Engineer: The target is a YokE-like PH domain-containing protein from Pseudoleptotrichia goodfellowii.

Target sequence: MNSDRNNEQDESIIKFFEENNIIYEKNYLFVMGFVKVEPMDYFIRAITFRFMPLHYIVLFEKDEIKFYGFKSFKFHPNPELIIKKSEIAEIKLTNNNFLGKLKIFTKSSEEKIKTYDFKVIVGNRKWTKENLEYLRNSEWSSKMI

Starting minibinder: SDEKVRDIQAEVNVIMLDNGIDPDKVSPRVIERIVEKGKKAPNEEERLRLIKEEVRKLVAAQQ

Predicted structure:
């Protein structure tokens, strides 16, 4: 029965936040990104795996978005990526039945424009559907299409 | 296309996680086989059903 595991994942995320004194509401998502592997790494991995999936808990704070790594069912308390709200031009946050999409477009200033492209892990996770709705009605909605 | 492949890879990863399987510990060849089967499905519903079936085989093999 997969419903208990979905609930267990939310509980483990909450435990992680609380153990690390991270303040949260319904402002987090579990996401998957992909890193294009180098040709040599591709030779070692399977042919169709030009992209290595990476998992994160994404936390939308007041002035920034923090990405906490997840690997082998363990969360890592030091954010791997922090994107300031002031650097963001646009966020695309969409929901399908099984996967959502999170795309973050940064502003061009004196640095190269970066686009961050993630799949939002939804499945049958009621907590994720609630959090997506919360985010669309939050102060982050000003960046969303 | 790459976008469709990434979607299917994500679906496989979600279903593995839902079943307590660490995707980082599954052979890339096994994951590739499941992704390829998913690519042949005519729609999302059938694709997810096929992936769930394949992941259940992985769970059973660990028993």
């Amino acid at each position: 029965m997969n419903s208990d595991r979905n609930n267990e994942q939310d509980e483990s995320i909450i435990k992680f936040f609380e153990e690390n004194n991270i303040i949260y509401e319904k402002n987090y998502l579990f996401v998957m990104g992909f890193v294009k592997v180098e040709p040599m790494d591709y030779f070692i991995r399977a042919i169709t795996f030009r992209f290595m999936p990476l998992h994160y808990i994404v936390l939308f704070e007041k002035d920034e978005i923090k990405f906490y790594g997840f690997k082998s069912f363990k969360f890592h308390p030091n954010p791997e990526l922090i994107i300031k709200k002031s650097e963001i031009a646009e966020i695309k946050l969409t929901n399908n039945n099984f996967l959502g999409k999170l795309k973050i477009f940064t502003k061009s200033s004196e640095e190269k424009i970066k686009t961050y492209d993630f799949k939002v892990i939804v499945g049958n996770r009621k907590w994720t559907k609630e959090n997506l709705e919360y985010l669309r009605n939050s102060e982050w909605s000003s960046k969303m299409i | 296309s790459d976008e469709k492949v990434r979607d299917i890879q994500a679906e496989v990863n979600v279903i593995m996680l839902d079943n307590g399987i660490d995707p980082d510990k599954v052979s890339p060849r096994v994951i590739e086989r499941i992704v390829e089967k998913g690519k042949k499905a005519p729609n999302e519903e059938e694709r997810l059903r096929l992936i769930k079936e394949e992941v259940r085989k992985l769970v059973a093999a660990q028993q």

Analyst: The structures and binding changes here are a model's predictions for each variant, not measurements.

Engineer: The first design is E11N, in helix 1, where binder Glu11 rests against the target's Phe98 and Leu99. What happens?

Analyst: The modelled interface deteriorates, so the starting sequence remains the parent, the best design so far. Asn11 only grazes those residues, and binder Gln9 loses its contact with target Phe49. Asparagine is probably too short to cover this nonpolar patch.

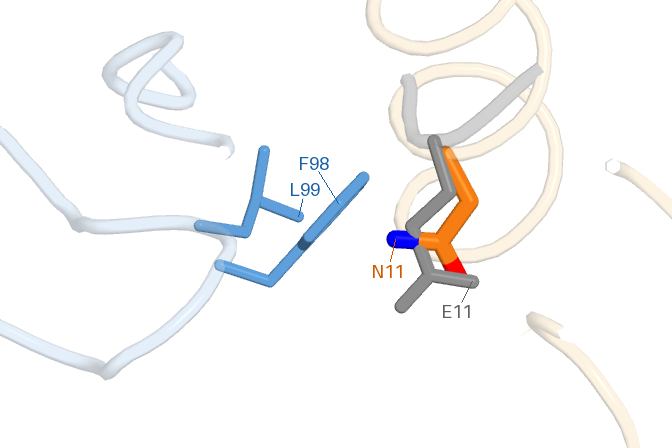
E11N is shown with the old side chain in gray, the new one in orange, and target Phe98 and Leu99 in blue. Dashes in these pictures mark polar contacts in a single prediction; the text goes by what most predictions agree on, which may be fewer bonds.

Engineer: What about N19S? Binder Asn19, in helix 1, just brushes target Asn2 and Arg5.

Analyst: Predicted binding is about the same, and the parent stays. Ser19 still brushes target Arg5, so there seems to be little at stake in this side chain.

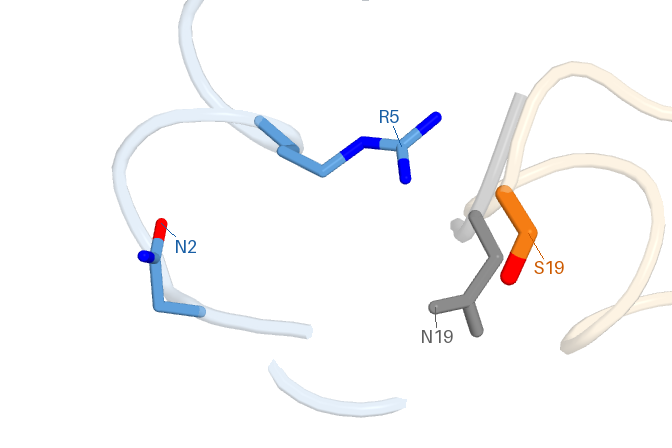
N19S is shown with target Asn2 and Arg5.

Engineer: Binder Leu17, also in helix 1, lies against target Phe30 and Phe73. How does L17S fare?

Analyst: It is a far poorer predicted binder and is dropped. Ser17 makes no lasting contact, binder Gln9 leaves target Phe49, and binder Asp22 loses its hydrogen bond to target Ser72. A small polar side chain likely leaves the aromatic rings uncovered.

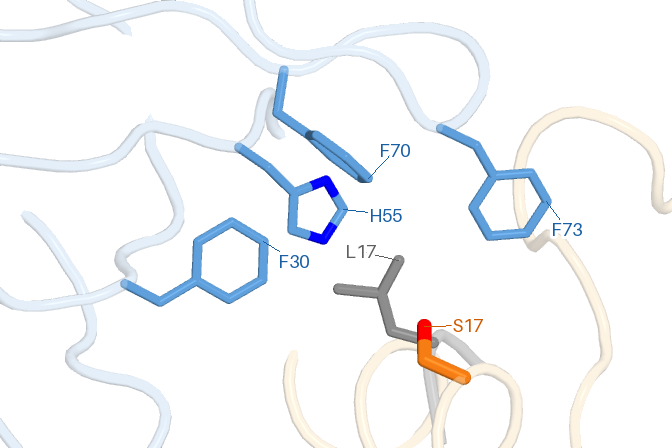
L17S is shown with target Phe30, His55, Phe70 and Phe73.

Engineer: In helix 2, binder Glu36 makes glancing contact with target Thr48. What does E36N do?

Analyst: The modelled interface holds level, and the change is not kept. Asn36 has no steady partner. Binder Arg6 gains a hydrogen bond to the backbone of target Asp117, and binder Gln9 meets target Pro53, without evident benefit.

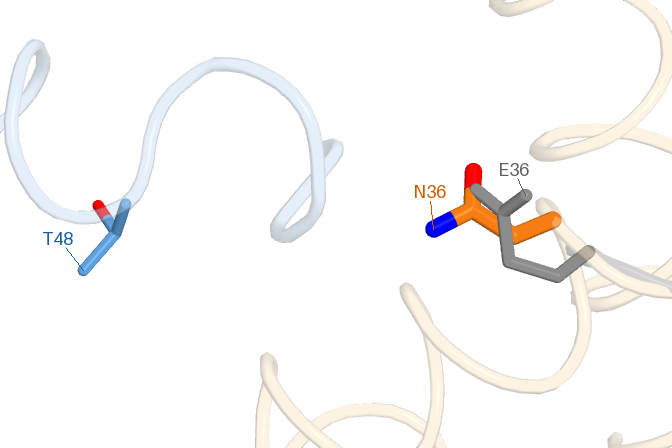
E36N is shown with target Thr48.

Engineer: And I21V? Binder Ile21 sits in the loop after helix 1, lightly touching target Phe73.

Analyst: There is no real difference in the prediction, so Ile21 stays. Valine touches the same ring just as lightly, suggesting that the extra carbon contributes little.

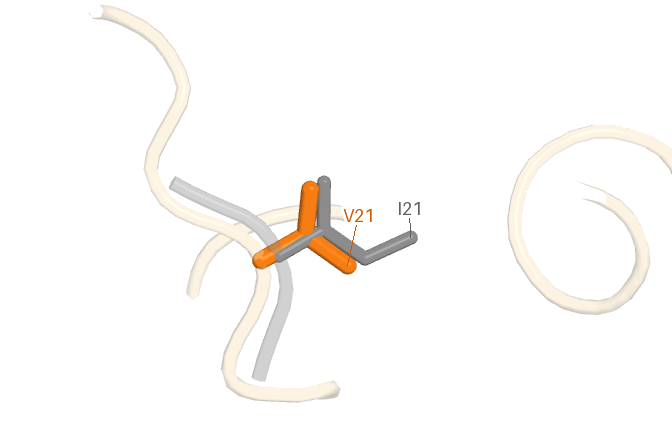
I21V is shown with no target residue close enough to be drawn.

Engineer: Binder Ile15, in helix 1, leans on target Phe98. What comes of I15S?

Analyst: The modelled interface improves, and this design becomes the parent. Ser15 only skims Phe98, while binder Lys52 in helix 3 now settles against that ring, and binder Glu11 loses target Leu99. The smaller residue may make room for helix 3 to engage Phe98.

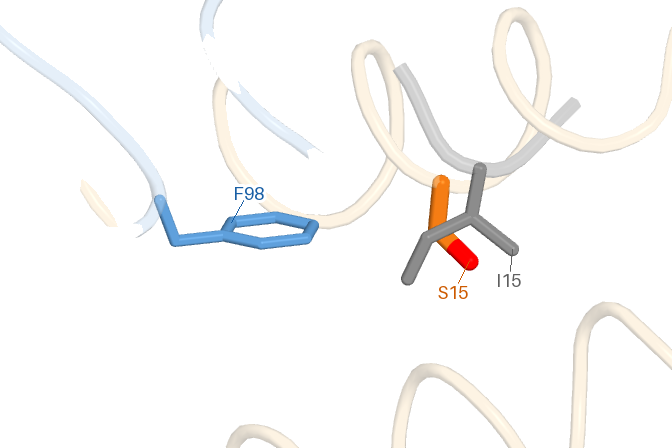
I15S is shown with target Phe98.

Engineer: In this parent, binder Arg6 in helix 1 has no consistent target contact. How does R6I compare?

Analyst: It makes a poorer predicted binder, so Arg6 stays. The binder shifts, with Ile6 against target Phe43 and Ala46, binder Asp2 against target Phe43 and Ile47, and binder Val5 against Ile47 too. Meanwhile, binder Asn13 loses its hydrogen bond to target His55, binder Asp24 its salt bridge to target Lys71, and binder Lys52 its contact with target Phe98. The new hydrophobic contacts may draw the binder away from a better placement.

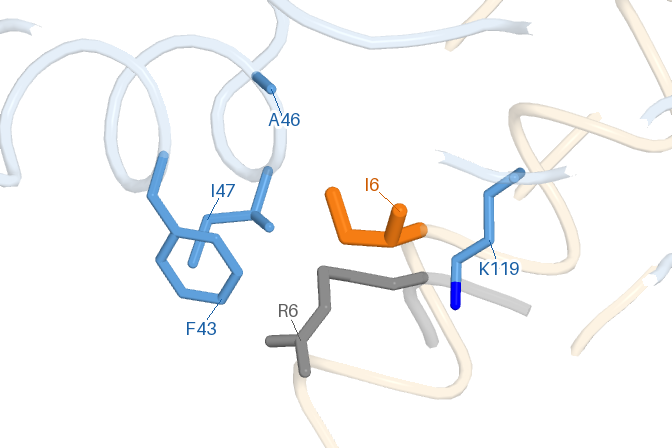
R6I is shown with target Phe43, Ala46, Ile47 and Lys119.

Engineer: P23A changes a binder loop proline that grazes target Met52. What is the result?

Analyst: The modelled interface deteriorates sharply, and the change is discarded. Ala23 has no stable contact and the binder moves, parting its Leu17 from target Phe30 and its Asp24 from target Lys71. Proline restricts the backbone, so its likely role is to shape the loop.

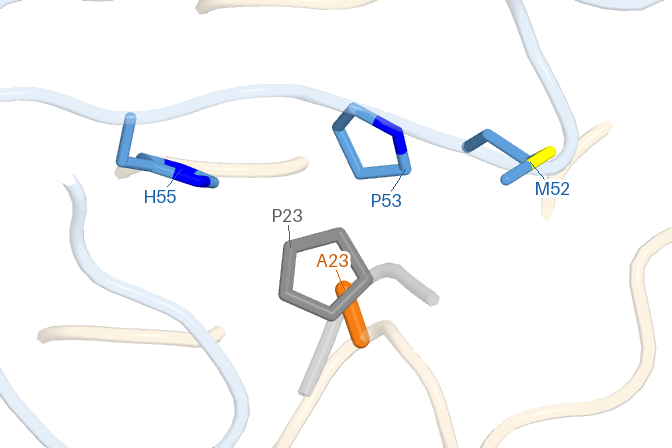
P23A is shown with target Met52, Pro53 and His55.

Engineer: Binder Pro28, in helix 2, scarcely reaches target Phe49. What about P28Y?

Analyst: Predicted binding hardly moves, and the parent stands. Tyr28 finds no steady partner, which may explain why, although binder Asn13 gains packing against target His55.

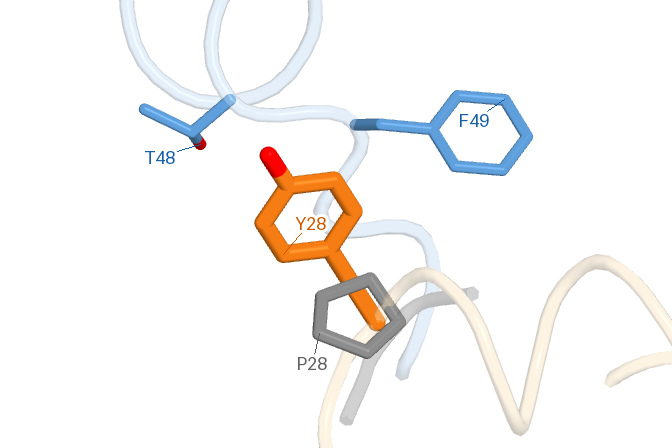
P28Y is shown with target Thr48 and Phe49.

Engineer: Binder Ala10, in helix 1, is tucked against target Leu99 and Lys119. How does A10G do?

Analyst: This design is a poorer predicted binder and is set aside. Gly10 only brushes target Met32 and Leu99. Binder Gln9 picks up target Arg50, but binder Leu17 loses target Phe73. Removing the methyl group probably loosens a close fit, and glycine also tends to destabilize helices.

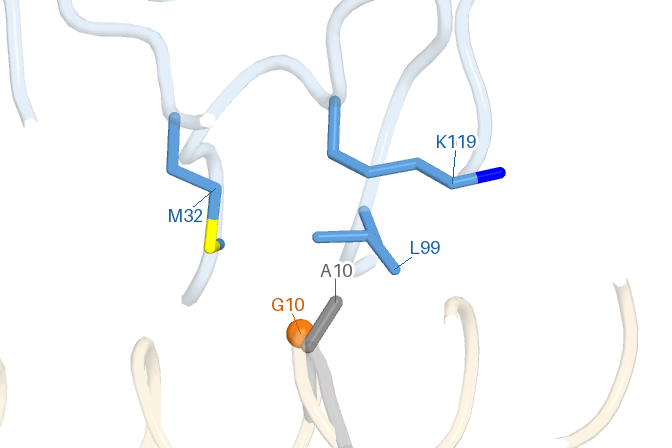
A10G is shown with target Met32, Leu99 and Lys119.

Engineer: The parent's Leu17 contacts target Phe30, Phe73 and Ile121. What happens with L17K?

Analyst: It comes out about even in predicted binding, so leucine stays. The binder shifts, and Lys17 hydrogen-bonds to target His55 while lying against it and Ile121. Binder Asp7 gains a salt bridge to target Lys101, and binder Ser15 meets target Phe98, but binder Asn13 and Asp22 lose their hydrogen bonds to target His55 and Ser72, respectively. Lysine's long carbon chain may partly stand in for leucine.

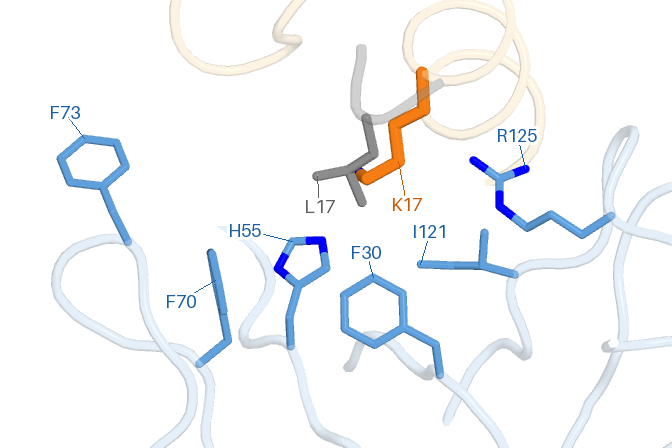
L17K is shown with target Phe30, His55, Phe70, Phe73, Ile121 and Arg125.

Engineer: In the loop, binder Asp22 hydrogen-bonds to target Ser72 and sits against it and Phe73. What does D22E give?

Analyst: A poorer predicted binder, which is not carried forward. Glu22 keeps only Phe73. Binder Leu17 loses that ring, and binder Asp24 loses its salt bridge to target Lys71, though binder Asp7 gains one to target Lys101. Since the charge is unchanged, the added length probably spoils the loop's fit.

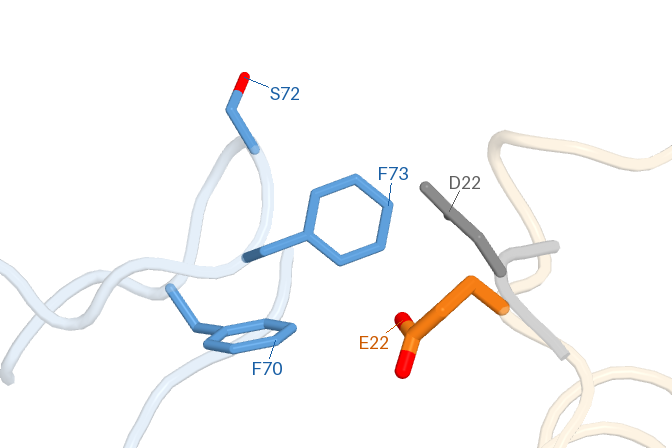
D22E is shown with target Phe70, Ser72 and Phe73.

Engineer: How about L17I, replacing the binder leucine that meets target Phe30, Phe73 and Ile121?

Analyst: The modelled interface is about as good as before, and the parent is retained. Ile17 rests on target Phe30 and His55, and its backbone hydrogen-bonds to target Arg5. Binder Asp7 and Gln9 gain target Leu99 and Pro53, respectively, while binder Asp24 and Lys52 lose target Lys71 and Phe98. Similar hydrophobic bulk seems to serve similarly well.

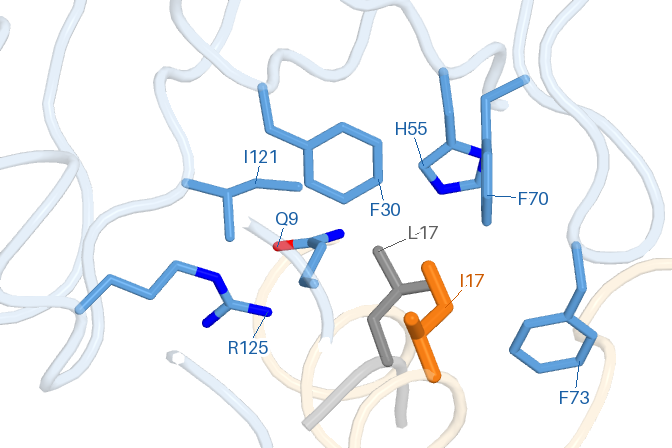
L17I is shown with target residues including Phe30, His55, Phe73 and Ile121.

Engineer: D22N returns to the binder aspartate that engages target Ser72 and Phe73. How does it turn out?

Analyst: The modelled interface deteriorates greatly, so Asp22 stays. Asn22 holds Phe73 but loses Ser72, and binder Asp24 again parts from target Lys71, while binder Asp7 gains target Leu99. Taken with D22E, this suggests that both aspartate's length and its charge matter.

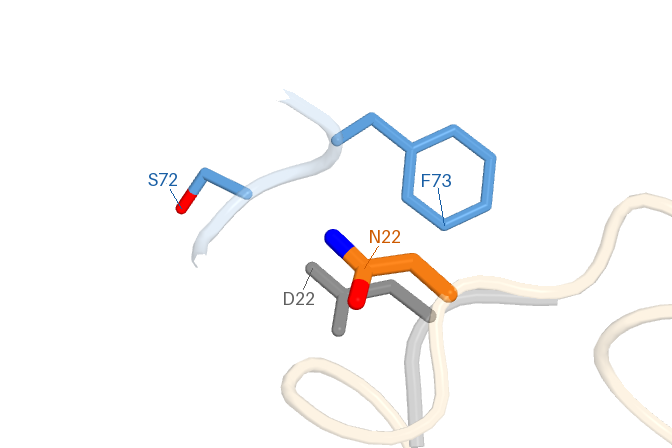
D22N is shown with target Ser72 and Phe73.

Engineer: What does A10H do, where binder Ala10 meets target Leu99 and Lys119?

Analyst: It yields a much poorer predicted binder and is dropped. His10 keeps both contacts and adds target Met32, so the contacts alone don't explain the result. With glycine also unfavorable, the site may be sized for a methyl group, or may benefit from alanine's preference for helices.

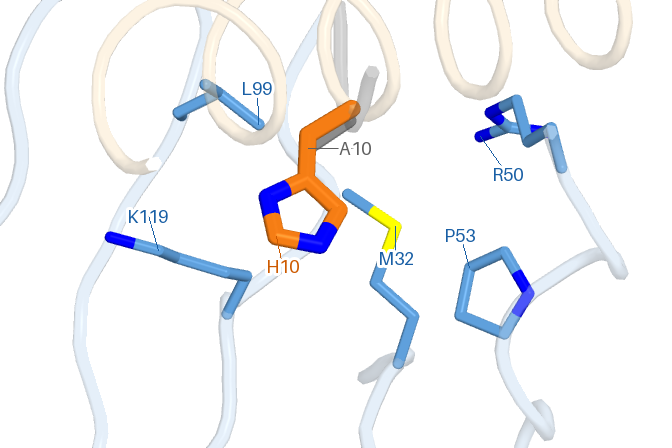
A10H is shown with target Met32, Arg50, Pro53, Leu99 and Lys119.

Engineer: And L17Q, at the binder leucine lying on target Phe30, Phe73 and Ile121?

Analyst: The modelled interface deteriorates severely, and the parent stays. Gln17 hydrogen-bonds to target His55 but loses leucine's packing. Binder Asp22 and Asp24 let go of target Ser72 and Lys71, although binder Asp7 gains target Leu99 and Lys101. Lysine makes the same hydrogen bond while keeping some packing, so the bond alone appears insufficient.

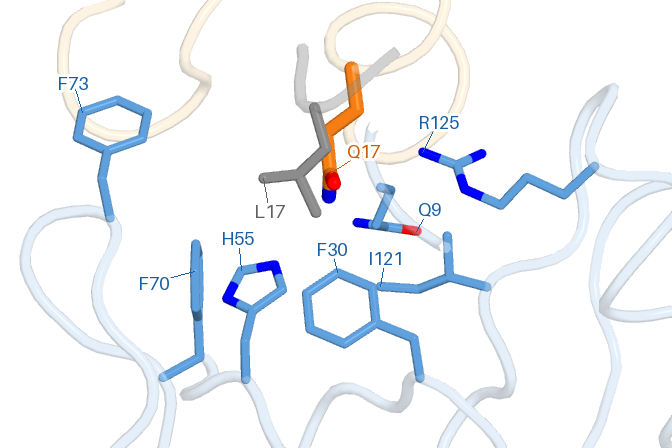
L17Q is shown with target residues including Phe30, His55, Phe73 and Ile121.

Engineer: In the parent's helix 1, Glu11 rests on target Phe98. What follows from E11I?

Analyst: Predicted binding is essentially unchanged, and Glu11 is kept. Ile11 rests on the same ring. Given the result with asparagine, enough carbon surface to cover Phe98 probably matters more than charge.

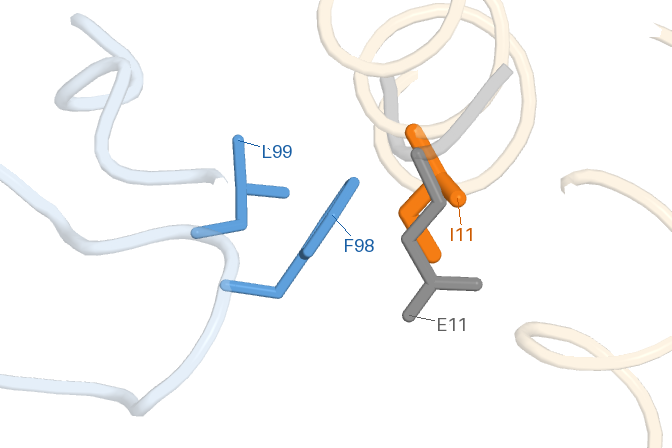
E11I is shown with target Phe98 and Leu99.

Engineer: What about L17Y, again replacing the binder leucine against target Phe30, Phe73 and Ile121?

Analyst: This is a better predicted binder, and it becomes the parent. Tyr17 keeps those contacts, adds target His55 and Phe70, and hydrogen-bonds to His55. The backbone of binder Asn19 also gains a hydrogen bond to target Arg5. Tyrosine likely suits this aromatic patch because it supplies broad packing and a polar group together.

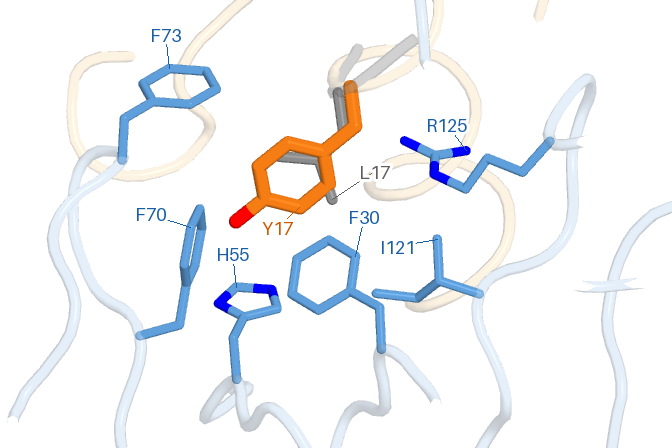
L17Y is shown with target Phe30, His55, Phe70, Phe73, Ile121 and Arg125.

Engineer: In this parent, binder Pro28 in helix 2 just skims target Ile47. How does P28Y fare here?

Analyst: The modelled interface is neither clearly better nor worse, so Pro28 stays. Tyr28 lies against target Arg45 and hydrogen-bonds to it, but that contact may be too peripheral to matter.

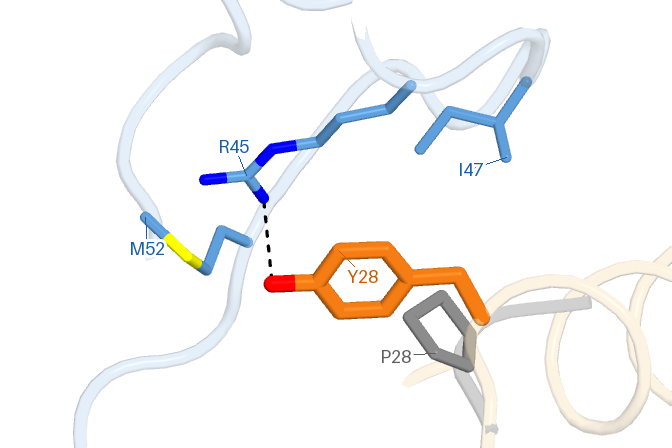
P28Y is shown with target Arg45, Ile47 and Met52.

Engineer: Which design is best overall?

Analyst: The one carrying I15S and L17Y. It is a far better predicted binder than the start, and its interface is modelled with confidence.

Final sequence: SDEKVRDIQAEVNVSMYDNGIDPDKVSPRVIERIVEKGKKAPNEEERLRLIKEEVRKLVAAQQ

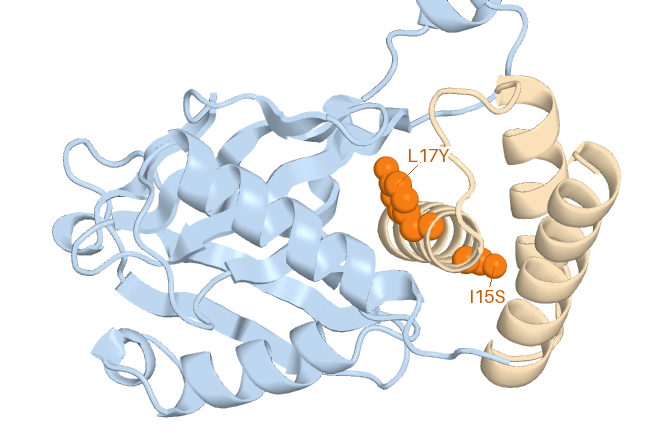
The final complex is shown with the target in pale blue, the binder in pale orange, and the side chains from I15S and L17Y as orange spheres.

Engineer: So what does this target want from a binder?

Analyst: The predictions favor helix 1 lying along a largely hydrophobic surface. At binder position 17, tyrosine does best among the residues tried, reaching target Phe30, His55, Phe70, Phe73 and Ile121, while leucine, isoleucine and lysine come next. Position 10 favors alanine, position 11 accepts glutamate or isoleucine, and position 15 prefers serine to isoleucine, with binder Val14, Leu48 and Lys52 gathered around target Phe98.

Acidic residues flank this surface in the model: binder Asp2 pairs with target Arg50, binder Glu3 with target Lys101 and Lys119, binder Asp7 with Lys119, and binder Asp18 with target Arg125. Binder Gln9, Ile31, Glu32 and Val35 cover target Phe49. None of these positions is varied, so their importance is inferred from contacts alone.

In the binder's loop, the predictions favor Asp22 for its hydrogen bond to target Ser72, and Pro23, probably for a shape that lets binder Asp24 reach target Lys71. They disfavor glutamate or asparagine at 22, alanine at 23, serine or glutamine at 17, glycine or histidine at 10, and asparagine at 11. They also disfavor isoleucine at 6, where new hydrophobic contacts come with a shifted binder and the loss of established ones.